The binder covers one face of a rhodanese domain-containing protein from an alga of the Closterium peracerosum-strigosum-littorale complex. This surface takes in a helix near the N-terminus, a later helix, and neighbouring strands and loops. The binder is a nanobody, numbered sequentially along its chain. Every structure and outcome here comes from computation, not experiment.

Target: MASFATVPPSEAKTLLEASHTFLDVRTEEEFAKSHVAGAVNVAVMTGDPHKGASEKRSDFLDIVKSKFKPDTPLVVSCGAGRRAAVAATDLVEAGFTKVVSLEGGLKAWKGEGYALVE

Starting nanobody: QVQLQESGGGLVQAGGSLRLSCAASGRTDSIGIMGWFRQAPGTEREFVAAILWSIGLPYYADSVKGRFTISIDKAKNTVYLQMNSLKPEDTAVYYCAALVRLSRRRSERYWGQGTQVTVSS

Predicted structure:
Amino acid sequence: MASFATVPPSEAKTLLEASHTFLDVRTEEEFAKSHVAGAVNVAVMTGDPHKGASEKRSDFLDIVKSKFKPDTPLVVSCGAGRRAAVAATDLVEAGFTKVVSLEGGLKAWKGEGYALVE
Amino acid sequence: QVQLQESGGGLVQAGGSLRLSCAASGRTDSIGIMGWFRQAPGTEREFVAAILWSIGLPYYADSVKGRFTISIDKAKNTVYLQMNSLKPEDTAVYYCAALVRLSRRRSERYWGQGTQVTVSS
Repeated sequence: MASFATVPPSEAKTLLEASHTFLDVRTEEEFAKSHVAGAVNVAVMTGDPHKGASEKRSDFLDIVKSKFKPDTPLVVSCGAGRRAAVAATDLVEAGFTKVVSLEGGLKAWKGEGYALVE
Repeated sequence: QVQLQESGGGLVQAGGSLRLSCAASGRTDSIGIMGWFRQAPGTEREFVAAILWSIGLPYYADSVKGRFTISIDKAKNTVYLQMNSLKPEDTAVYYCAALVRLSRRRSERYWGQGTQVTVSS
């Protein structure tokens, strides 16, 4: 069974230093307001689940596969960690082999004082 | 607290191999990542390789991919760096690093004292 690890912000920061790509699975609107520098945005849900009805996007995997090879090292993140877990699960089931999820999402990242850009 | 003890550094001819070891002791039950950094004189410490402790997932700097292999022995709390096809530009002090989880959100980084690797032509 395919699996992924969940890592705290300090480990995610170290993995970014190791040439990981930060995959931000929040909405385009959330991403535009602030994000980790160099992150790639591919929304996994049609909207923020905390702000209303939202569904998993049927094209999520197609978009990610168009951007990354299955062995591309990815740190998957969202606002608080839930969407990232959904996305990471889909990615490992689709054959991605180097996937980790950011514990606590960008909320935890910001809480550790790590930088965000607009 | 975690203490890191590196070994395996030394002088080697270009094209040769070395194996670095780093044994962790103390509070080792919450290790998240172990890895290696290096620093040549007049430069910043740069990433070489890391391994995610829970599932053994390795990561490498582009400059060492295909030549270096990182591995772990969880029973000994030890990380290894097998360095093959060494080049003069690999000359540096190599530092073991460990990220140890203090909580769900916070880790603390520990460093070894460093071991010198010198690659002569």

## Round 1: position 33

With isoleucine 33 changed to tyrosine, predicted binding is weaker than for the starting design. In CDR1, Ile33 rests against the target's Glu11 and Leu15. The variant has no reliable pose, so crowding by the larger ring is only a possibility.

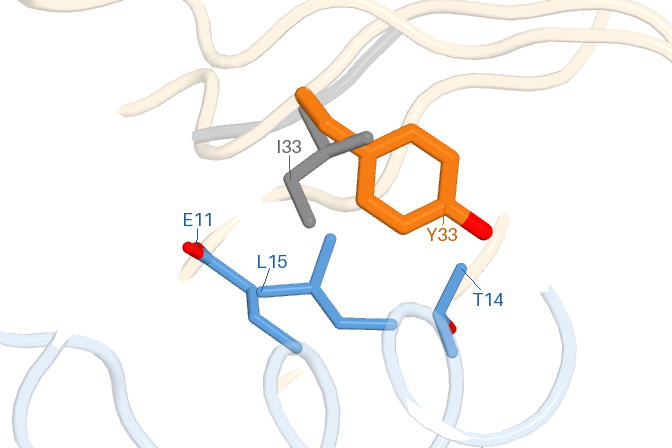
Isoleucine 33 to tyrosine, overlaid on the earlier pose, with the old side chain gray, the new one orange and target Glu11, Thr14 and Leu15 blue. In every panel, a dashed line is a polar contact in that particular model; a bond that most other predictions lack is treated as absent in the text.

## Round 2: position 33

Changing isoleucine 33 to serine is predicted to destabilize the complex. Again the pose is uncertain. Since both a larger and a smaller residue fare worse, isoleucine's size and nonpolar shape probably suit the spot beside the target's Leu15.

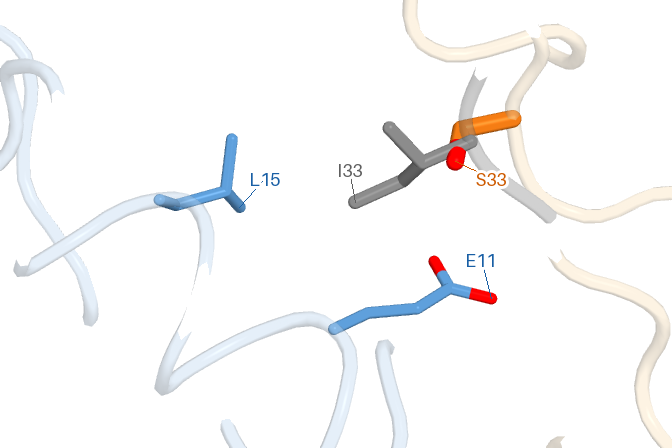
Isoleucine 33 to serine, with target Glu11 and Leu15.

## Round 3: position 105

On changing arginine 105 to tyrosine, modelled binding improves. In CDR3, the arginine lies against the target's Ala108; tyrosine also reaches Pro9, Glu103, Gly104 and Glu112, plausibly because a flat ring covers this patch better. The binder's Arg106 gains a salt bridge to target Glu112, and its Arg101 and Arg104 pack more closely. This becomes the best design so far.

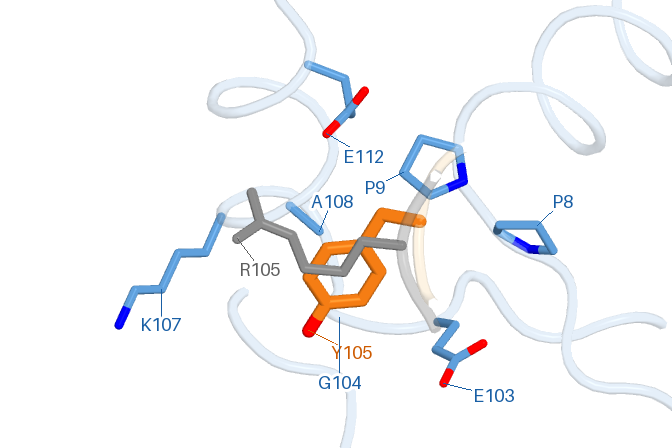
Arginine 105 to tyrosine, with target Pro9, Glu103, Gly104, Ala108 and Glu112.

## Round 4: position 52

With leucine 52 changed to valine, computed affinity rises over the best design so far. In CDR2, leucine only grazes the target's Ala5, Val7, Glu11 and Val100, and valine just brushes Ala5. The binder's Ile55 gains contact with target Phe4, while its Ser107 loses a hydrogen bond to Ser10. The loop may settle better, though the contacts give no clear explanation. Val52 is carried forward.

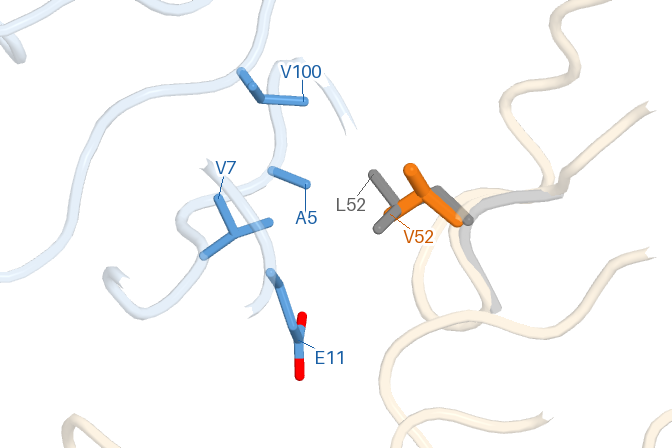
Leucine 52 to valine, with target Ala5, Val7, Glu11 and Val100.

## Round 5: position 105

For tyrosine 105 to phenylalanine, predicted binding strength is about level with the best design so far. The ring still covers the target's Glu103, Gly104 and Ala108 but loses Pro9 and Glu112, suggesting that the hydroxyl adds little. Tyr105 stays.

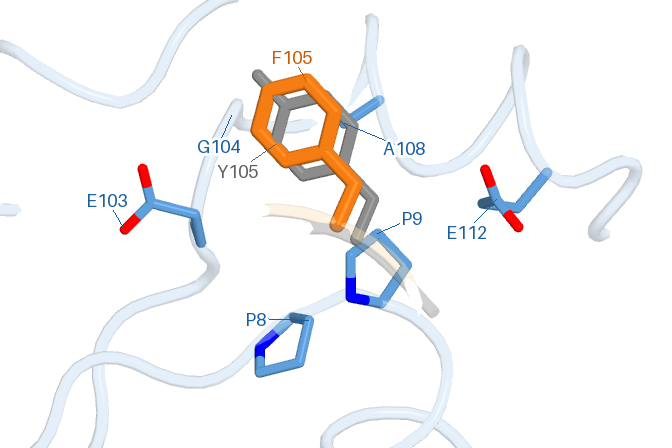
Tyrosine 105 to phenylalanine, with target Pro9, Glu103, Gly104, Ala108 and Glu112.

## Round 6: position 99

Changing leucine 99 to asparagine destabilizes the modelled complex. This CDR3 leucine sits against the target's Glu11 and Thr14; asparagine keeps Glu11 and hydrogen-bonds to Thr14. Elsewhere contacts shift: the binder's Arg109 gains a salt bridge to target Glu17, but its Tyr105 loses Pro9 and Glu112. The new polar bonds apparently do not repay the lost packing, so Leu99 stays.

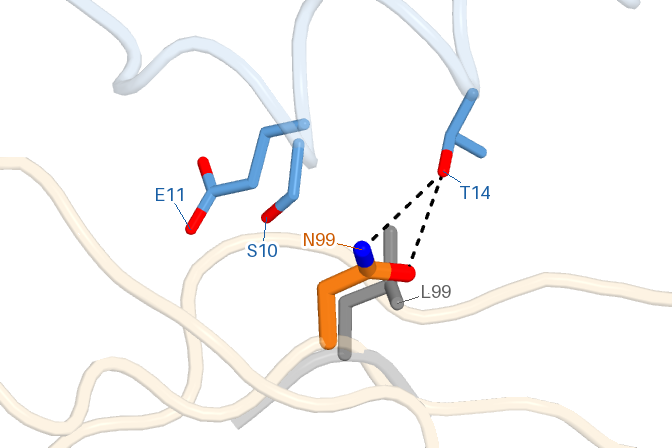
Leucine 99 to asparagine, with target Ser10, Glu11 and Thr14.

## Round 7: positions 58, 59 and 105

With proline 58 to tryptophan, tyrosine 59 to tryptophan and tyrosine 105 to valine together, predicted binding deteriorates sharply. Beforehand, in CDR2, Pro58 makes a backbone hydrogen bond to the target's Lys98, and Tyr59 leans on Leu15 and His20. The variant cannot be placed with confidence. Added bulk in CDR2 or the missing ring at 105 could be responsible, but their effects cannot be separated.

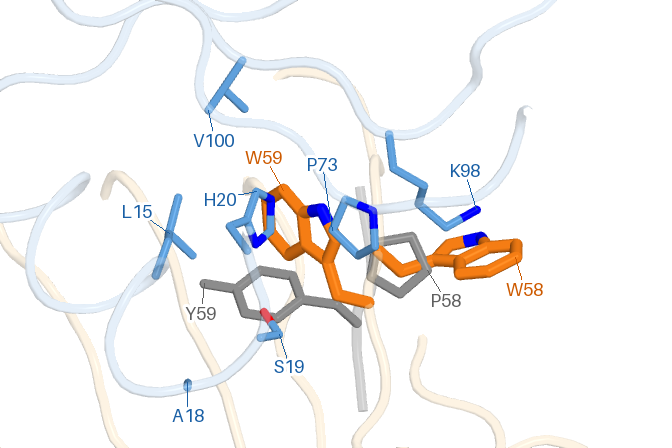
Proline 58 and tyrosine 59, each to tryptophan, with target Leu15, His20, Pro73 and Lys98.

## Round 8: position 104

After changing arginine 104 to glutamine, computed affinity is on par with the best design so far. This CDR3 arginine packs against the target's Glu103 and forms a salt bridge, whereas glutamine offers it a hydrogen bond. A neutral polar partner seems sufficient, but Arg104 is retained.

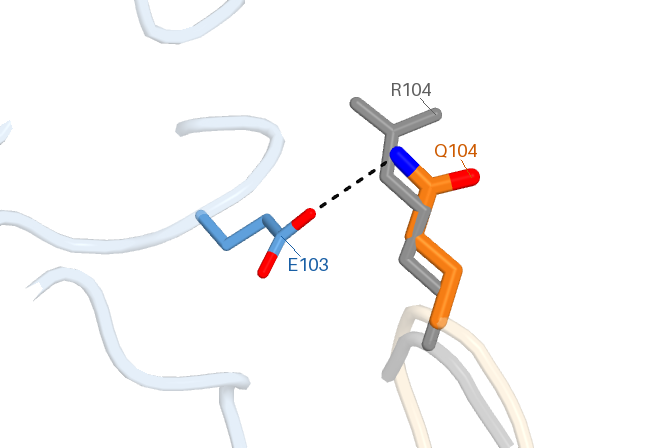
Arginine 104 to glutamine, with target Glu103.

## Round 9: position 105

For tyrosine 105 to asparagine, predicted binding strength is far lower than for the best design so far. Of the target patch that tyrosine covers, asparagine reaches only Pro9. Together with the arginine and phenylalanine results, this points to the aromatic ring as the useful feature.

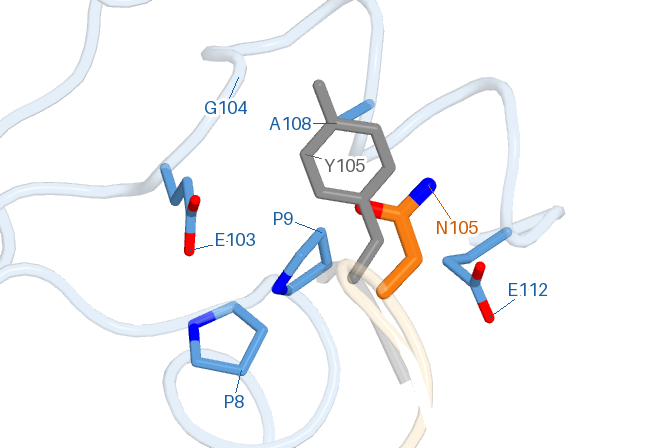
Tyrosine 105 to asparagine, with target Pro9, Glu103, Gly104, Ala108 and Glu112.

## Round 10: positions 101, 104 and 107

Combining arginine 101 to tryptophan, arginine 104 to tyrosine and serine 107 to histidine is predicted to destabilize the complex greatly. The original CDR3 residues supply salt bridges from Arg101 to the target's Glu11 and from Arg104 to Glu103, plus hydrogen bonds from Ser107 to Ser10 and Glu11. Rings may suit this polar network poorly, but no trustworthy pose emerges and no single substitution can be blamed.

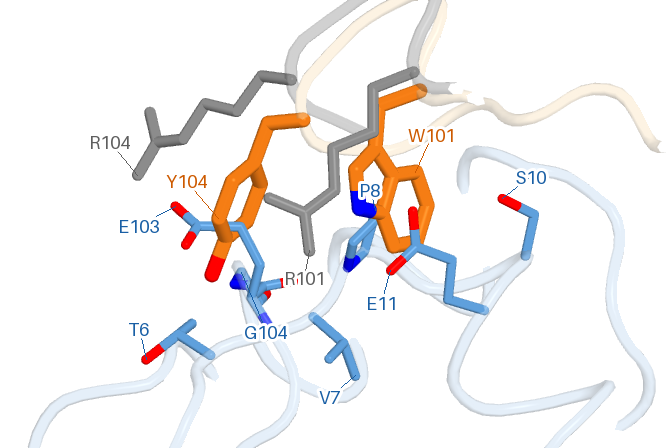
Arginine 101 to tryptophan and arginine 104 to tyrosine, overlaid on the earlier pose, with target Pro8, Glu11 and Glu103.

## Round 11: position 54

On changing serine 54 to lysine, modelled binding worsens. The CDR2 serine lightly touches the target's Ala5, while lysine finds no lasting partner. The binder's Lys65 gains a salt bridge to target Asp71, so the contacts do not readily explain the decline. Ser54 stays.

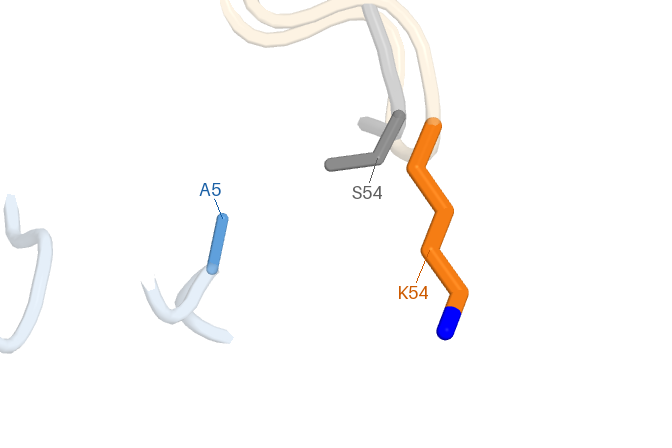
Serine 54 to lysine, with target Ala5.

## Round 12: position 101

With arginine 101 changed to glutamate, computed affinity falls steeply. Arginine lies along the target's Pro8 and Glu11 and pairs with the latter's negative charge. The variant has no dependable pose, but reversing the charge would remove that salt bridge and probably add repulsion.

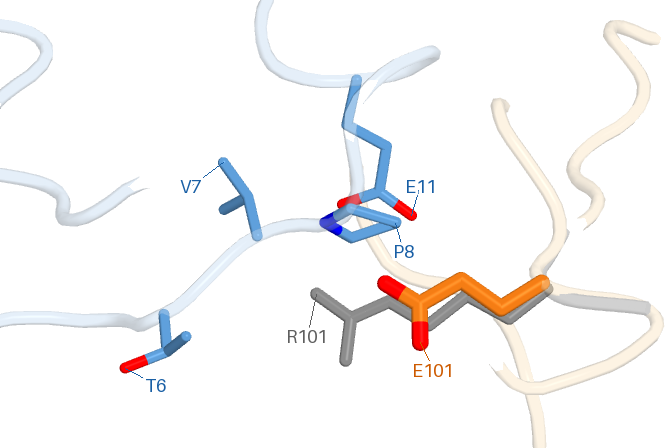
Arginine 101 to glutamate, overlaid on the earlier pose, with target Thr6, Val7, Pro8 and Glu11.

## Round 13: position 58

For proline 58 to alanine, predicted binding strength is about the same as for the best design so far. The backbone hydrogen bond to the target's Lys98 gives way to a glancing contact. Neither that bond nor proline's rigidity seems essential, though Pro58 is kept.

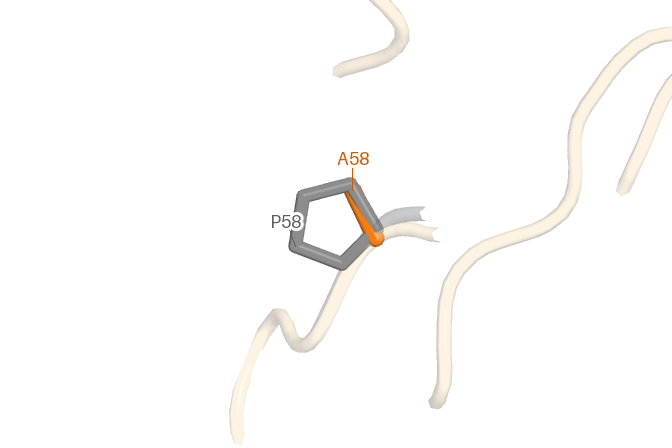
Proline 58 to alanine, with no target residue near enough to draw.

## Round 14: position 107

Changing serine 107 to glutamine strongly destabilizes the modelled complex. Serine hydrogen-bonds to the target's Glu11 and, through backbone, to Ser10. Glutamine can also form hydrogen bonds, so its extra length may be the problem, although the variant's pose is too uncertain to confirm this.

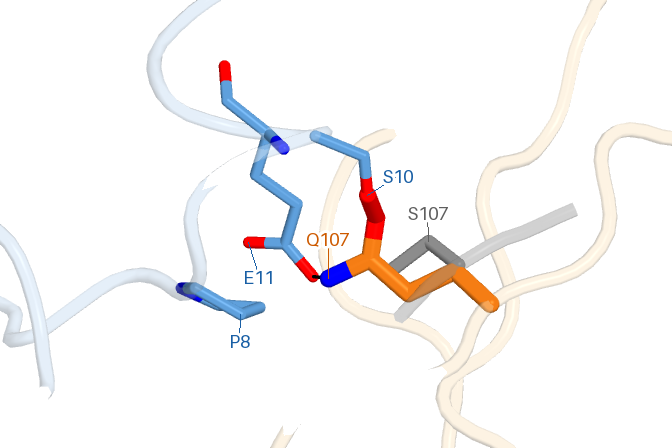
Serine 107 to glutamine, with target Pro8, Ser10 and Glu11.

## Round 15: position 101

On changing arginine 101 to methionine, predicted binding deteriorates greatly, and no convincing pose is found. Methionine is long and flexible but cannot form a salt bridge with the target's Glu11. Since a neutral residue also fares badly, repulsion alone seems insufficient to explain the glutamate result; arginine's charged tip probably matters.

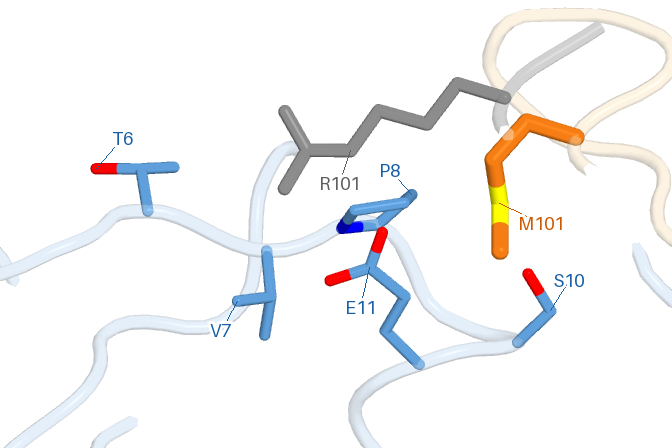
Arginine 101 to methionine, with target Thr6, Pro8, Ser10 and Glu11.

## Round 16: positions 57, 59 and 99

With leucine 57 to serine, tyrosine 59 to glutamine and leucine 99 to methionine together, computed affinity improves over the best design so far. In CDR2, Leu57 packs against the target's Lys98, whereas serine only skims Thr97 and Lys98. Gln59 trades tyrosine's packing on target Leu15 and His20 for hydrogen bonds to Ser19 and His20. Met99 keeps target Glu11 and exchanges Thr14 for Ser10, while the binder's Val52 gains Val100. Polar groups may suit the target's loops, but credit belongs to the set, which is carried forward.

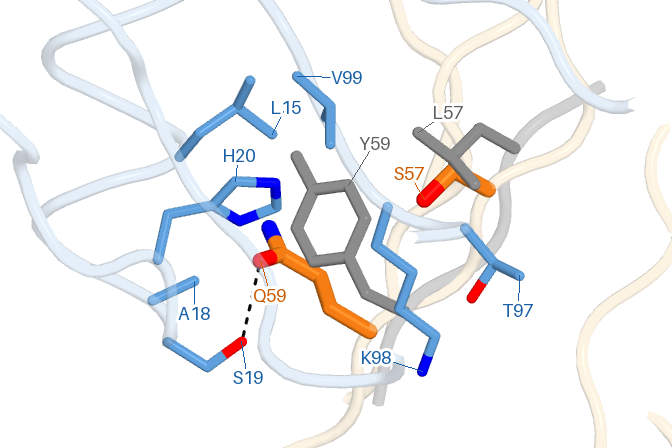
Leucine 57 to serine and tyrosine 59 to glutamine, with target Leu15, Ser19, His20, Thr97 and Lys98.

## What this target wants

The best design overall carries Val52, Ser57, Gln59, Met99 and Tyr105. It is predicted to bind far better than the starting nanobody, with moderate confidence in the modelled interface.

Final nanobody: QVQLQESGGGLVQAGGSLRLSCAASGRTDSIGIMGWFRQAPGTEREFVAAIVWSIGSPQYADSVKGRFTISIDKAKNTVYLQMNSLKPEDTAVYYCAAMVRLSRYRSERYWGQGTQVTVSS

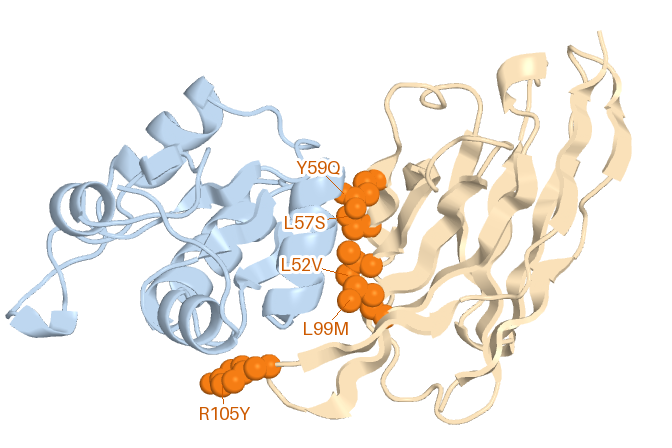
The final complex, with the target pale blue, the binder pale orange and the substituted side chains as orange spheres.

The predictions favor an interface carried largely by CDR3: arginine at 101 to pair with the target's Glu11, a small serine at 107 beside Ser10 and Glu11, and an aromatic ring at 105 over Glu103, Gly104 and Ala108. Binder position 104 accepts arginine or glutamine, and 58 accepts proline or alanine.

Around this core, they favor moderately sized nonpolar side chains on the binder: isoleucine at 33, valine at 52, and leucine or methionine at 99. Ser57 and Gln59 are supported only in combination with Met99.

The predictions argue against removing or reversing the charge at binder position 101, lengthening 107, placing asparagine at 99 or 105, using tyrosine or serine at 33, or putting lysine at 54. Both variants that introduce several bulky rings at once also fare much worse.